# Mutating a minibinder against an archaeal DUF4433 protein

The target is an archaeal protein containing DUF4433, a domain of unknown function, and the sequence used here may cover just one domain. Its binding site spans helices, strands and loops, mixing aromatic and aliphatic side chains with a few positive charges.

Target sequence: MYIYHYSNINIKNKIEPEFFSANLYSKNDKNISNLARSFFFTSEYIPEYRFKNCQYKYIISINKARLYDLKIDKYNYKKKYKNISDLLRFLKNKYNGVIYNLGYEVVNLFIPIKYISKTIKGV

Starting 67-residue binder: MKKRYPAMPFFENGKNVLELYEVEGKEVRQVARITYDGKNAKFEFPESEDYEPLAEKAFEEFLKLIS

Every structure here is a model, and each gain or loss in binding is computed, not measured. At the start, the binder lays its first strand across target F39, F41, F51 and L102, while its helix reaches target F20, L70 and Y100. Each design mutates the best design so far and is compared with it.

## A7D and I66V

Binder A7, in the first strand, makes a backbone hydrogen bond with target L102, and I66, near the helix's end, rests on target F20. Predicted binding is much weaker, and no reliable pose emerges. Aspartate may be costly beside a leucine, or valine too short, so the starting design stays.

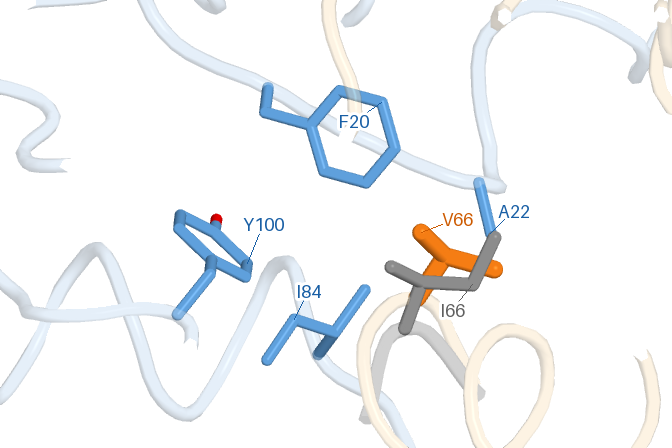
I66V overlaid on the earlier pose near target F20, I84 and Y100, with the old side chain gray, the new one orange and target residues blue. The close-ups each come from a single predicted structure, whose polar contacts are dashed; the text goes by what most predictions agree on, which may be fewer bonds.

## F10L and G38Y

Binder F10, in the first strand, lies against target F39 and F51, while loop residue G38 has no lasting contact. The modelled interface improves greatly, and both mutations carry forward.

L10 keeps both aromatic partners and adds target F41, and Y38 reaches target L24 and K27. A flexible leucine may fit the cluster better than a rigid ring, and tyrosine offers new surface, but their contributions cannot be separated.

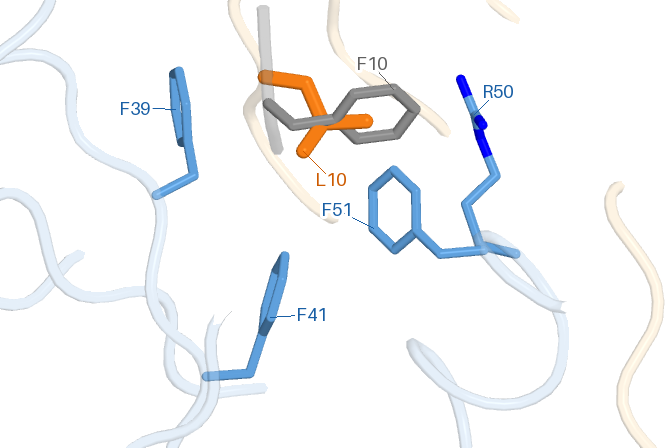
F10L among target F39, F41, R50 and F51.

## A7V and Y38I

Binder A7 now nestles against target L102 as well as bonding to its backbone, and Y38 touches target L24 and K27. This pair makes predicted binding far weaker.

V7 preserves alanine's contacts, while I38 moves to target N23. Despite new contacts with target Y45, binder M8 loses target Y104 and V106, and L10 loses target F41, suggesting a less well seated first strand.

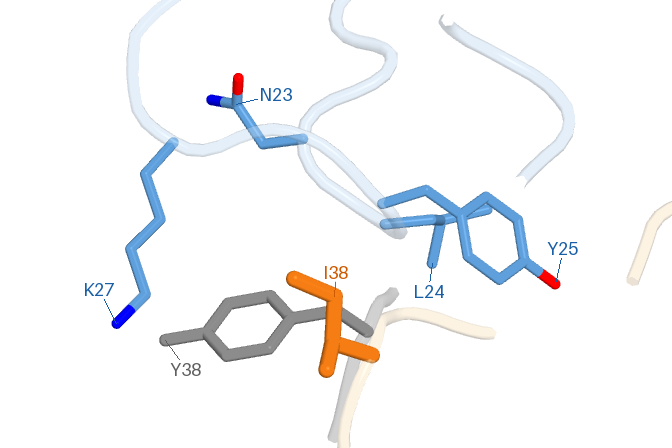
Y38I beside target N23, L24, Y25 and K27.

## P6G and L10I

Binder P6, just before the first strand, touches target I46, G103 and Y104, and L10 sits in the phenylalanine cluster. The modelled interface deteriorates sharply, leaving no trustworthy pose. Glycine removes proline's rigidity and contact surface, while isoleucine branches closer to the backbone than leucine. Either could unsettle the strand.

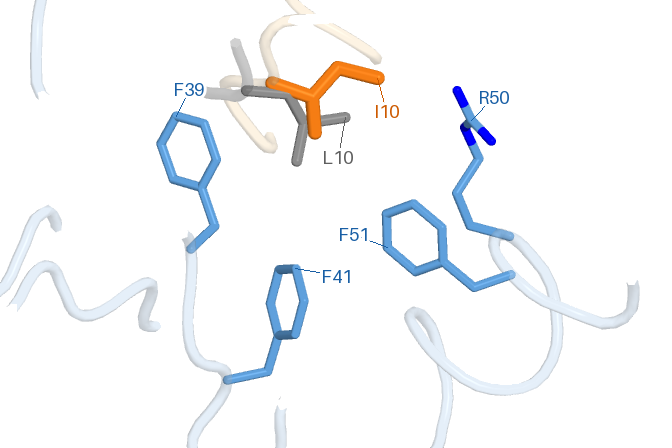
L10I with target F39, F41, R50 and F51.

## E12D and N40Q

Binder E12, in the first strand, forms a salt bridge with target R50, whereas loop residue N40 has no steady partner. Predicted binding is stronger, making this the best design so far.

D12 keeps the bridge, and Q40 still makes no stable contact. The shorter acid might hold the arginine with less freedom to move, but the contacts do not explain the gain.

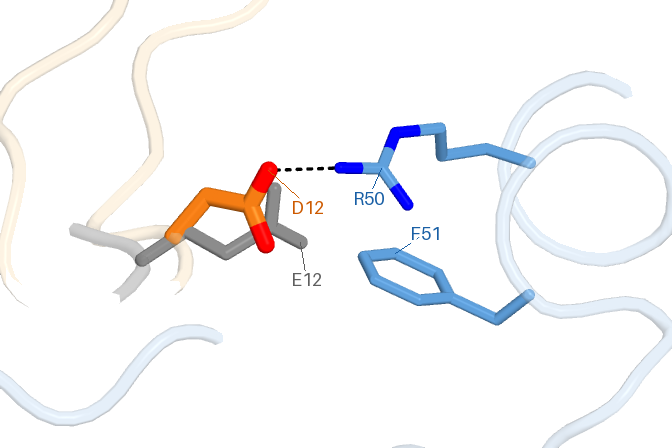
E12D next to target R50 and F51.

## L10I and Y38I

Binder L10 contacts target F39, F41 and F51, and in the current model Y38 leans on target N23. With isoleucine at both positions, predicted binding is much weaker.

I10 retains only target F41, and I38 merely grazes target Y25. Leucine and isoleucine are equally large, so shape probably matters at position 10, though the lost tyrosine may contribute too.

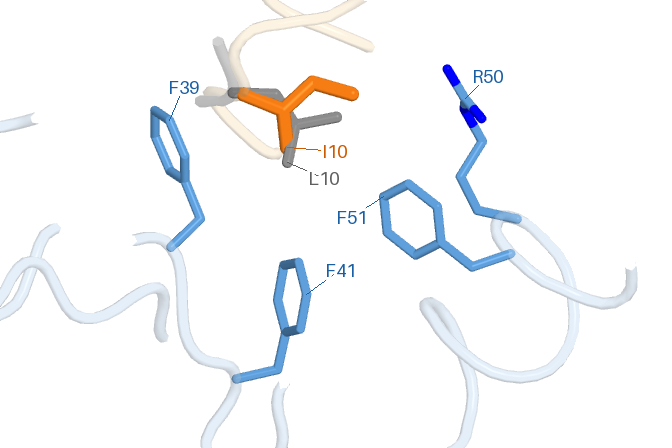
L10I amid target F39, F41, R50 and F51.

## R4E and E19N

Binder R4, in the opening loop, hydrogen-bonds to target Y45. E19, in the second strand, lies along target R50 and forms a salt bridge with it. The modelled interface deteriorates badly, and no dependable pose is found. Reversing one charge and neutralizing the other plausibly removes polar anchors.

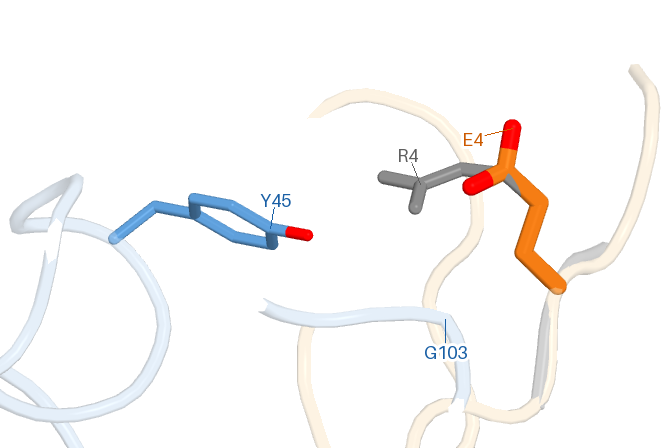
R4E superimposed on the earlier pose near target Y45 and G103.

## V31L, E47N and E52K

Binder V31 in the third strand, E47 in a loop and E52 in the helix all lack steady target contacts. The modelled interface improves, and all three mutations are kept.

The new residues make no lasting contact either, while binder P6 loses target Y104 and K64 loses its backbone hydrogen bond to target K78. The contacts leave the gain unexplained, although an effect on the binder's fold or overall charge is possible.

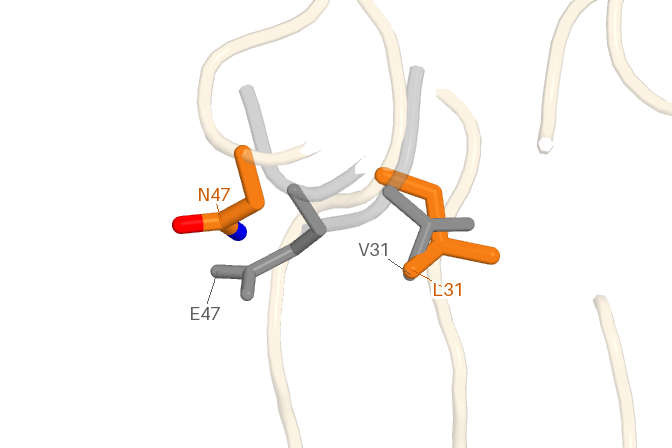
V31L and E47N, with no target residue close enough to draw.

## N16D, K39I and F62W

Binder N16, in the second strand, hydrogen-bonds to target R37. Loop residue K39 has no regular partner, and helix residue F62 presses on target L102. Together, these mutations leave predicted binding far weaker.

D16 only brushes target F20 and L35, forming no salt bridge with the arginine. I39 stays out of contact, and W62 keeps target L102, but binder I66 loses target I84. The missing hydrogen bond or the bulkier ring could be responsible.

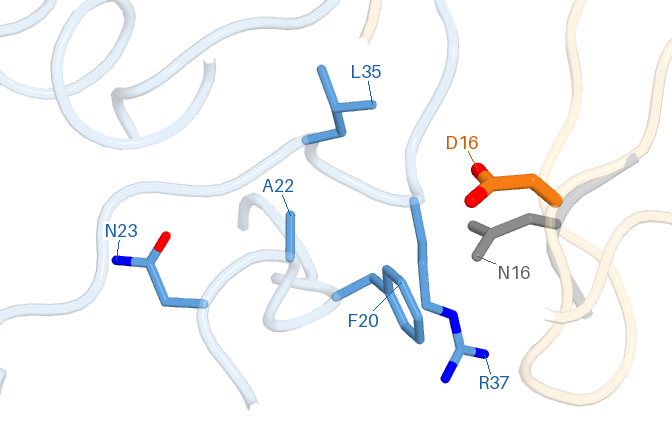
N16D near target F20, N23, L35 and R37.

## A7T and L10K

Binder A7 holds target L102 through both backbone and side chain, and L10 meets the three target phenylalanines. Here the modelled interface deteriorates severely, with no credible pose. Burying lysine's charge among aromatic rings is a likely penalty, and threonine may also crowd position 7.

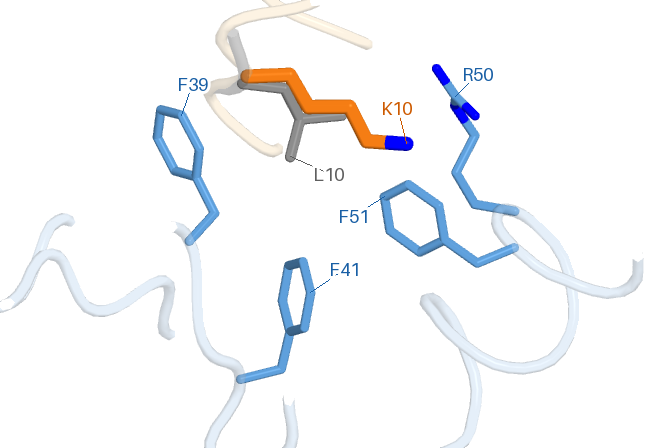
L10K laid onto the earlier pose among target F39, F41 and F51.

## R29K and Y38G

Binder R29, in the third strand, skims target Y49, and Y38 now only brushes the target loop from N23 to S26. Predicted binding turns out much weaker.

K29 keeps the light contact, but G38 has no steady partner, and the salt bridge from binder D12 to target R50 disappears. Tyrosine may help position the binder more than its faint contacts suggest.

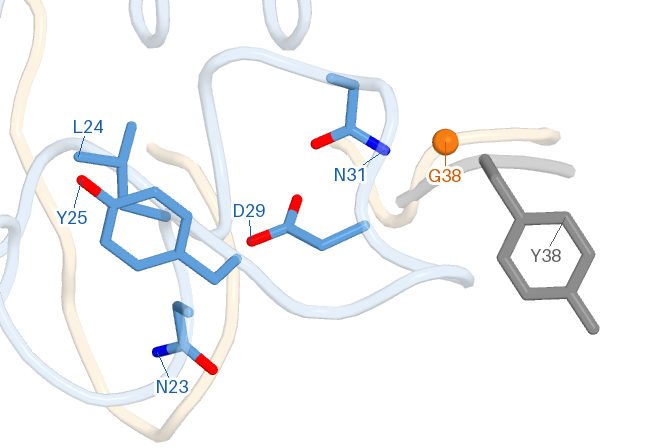
Y38G beside target N23, L24 and Y25.

## K15V and Y38G

Binder K15, in the second strand, has no persistent target contact, while Y38 lightly touches the target loop around L24. The result is a large deterioration in the modelled interface.

Neither new residue settles against the target. Again binder D12 loses its salt bridge and M8 trades target V106 for R50, which points toward the shared glycine without isolating it.

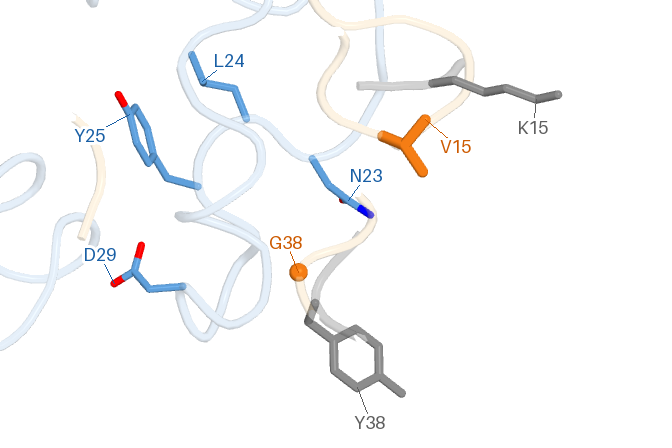
Y38G and K15V, with target N23, L24, Y25 and D29.

## R4N, Y21R and E61A

Binder R4 hydrogen-bonds to target Y45, second-strand Y21 rests on target I46 and Y49, and helix residue E61 grazes target L102. Predicted binding is far weaker, and the pose is too uncertain to interpret. Arginine at 21 would replace an aromatic contact and bring positive charge near target R50, while N4 may be too short to reach its partner.

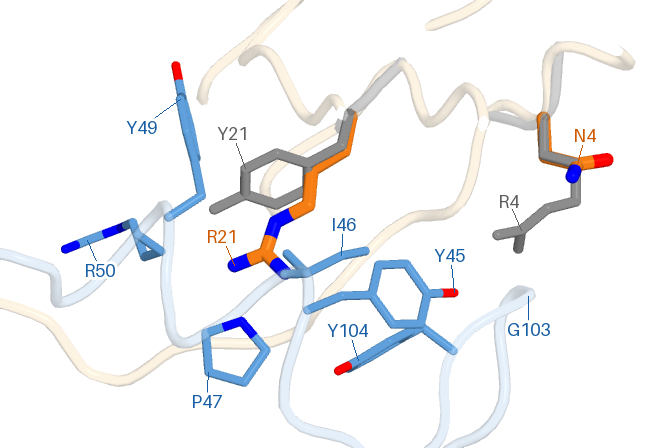
Y21R and R4N overlaid on the earlier pose near target Y45, I46, Y49 and R50.

## F59H and F62Y

In the binder's helix, F59 just reaches target Y25 and F62 lies against target L102. The modelled interface deteriorates with these substitutions.

H59 sits more firmly on target Y25 and Y62 keeps target L102, yet binder L10 loses target F39. More polar rings may suit this largely nonpolar environment less well.

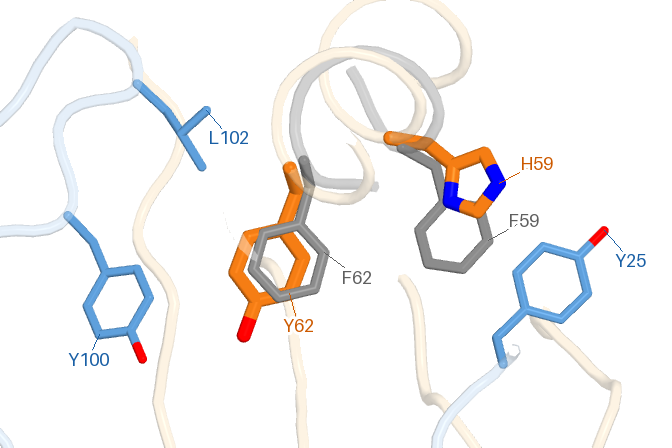
F62Y and F59H with target Y25, Y100 and L102.

## Y38G and Q40E

Binder Y38 skims the target loop around L24, and nearby Q40 has no steady contact. Predicted binding is weaker, though by less than with the earlier glycine variants.

Neither G38 nor E40 engages the target, and binder D12 once more loses target R50. The contacts do not explain the smaller penalty.

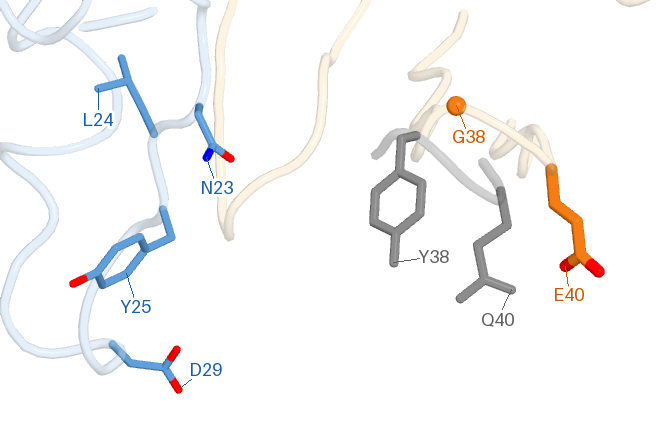
Y38G and Q40E near target N23, L24, Y25 and D29.

## Y38F and I66R

Binder Y38 lightly contacts the same target loop, while I66 now sits among target L24, I84 and Y100. The modelled interface deteriorates markedly.

F38 settles on target Y25, but R66 keeps only target I84, and binder L65 loses target L70. A charge in this hydrophobic patch is a plausible cause, though tyrosine's missing hydroxyl could also matter.

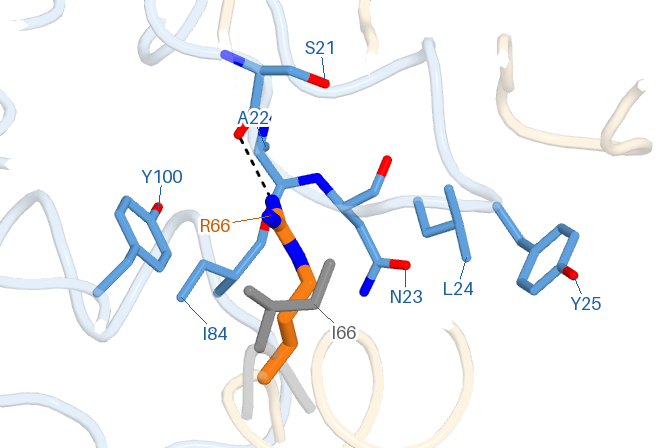
I66R near target L24, Y25, I84 and Y100.

## The resulting binder

The best design overall carries F10L, E12D, V31L, G38Y, N40Q, E47N and E52K. Its predicted binding is much stronger than the starting design's, and its interface is modelled with confidence.

Final sequence: MKKRYPAMPLFDNGKNVLELYEVEGKEVRQLARITYDYKQAKFEFPNSEDYKPLAEKAFEEFLKLIS

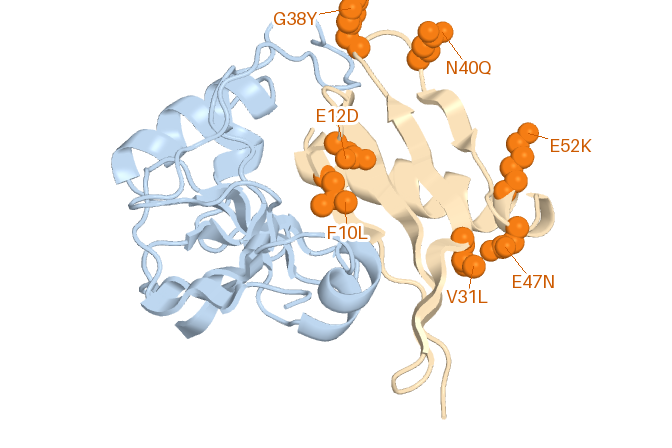
The final complex, with the target pale blue, the binder pale orange and side chains that differ from the start as orange spheres.

## What this target wants

The predictions favor a hydrophobic first strand, with small A7 bonded to the backbone of target L102, P6 and M8 against target I46, and leucine at 10 among target F39, F41 and F51. In the binder's helix, they favor nonpolar F62 on target L102, with L65 and I66 around target Y100.

Around that core, the preferred models pair binder D12 and E19 with target R50, hydrogen-bond binder R4 and N16 to target Y45 and R37, and rest binder Y21 on target I46 and Y49. They also keep tyrosine at binder position 38, beside the target's L24 loop.

The predictions argue against isoleucine or lysine at binder position 10, larger residues at 7, valine or arginine at 66, and giving up Y38 or the polar anchors. Because every mutation came with at least one other, these preferences are inferences from combinations.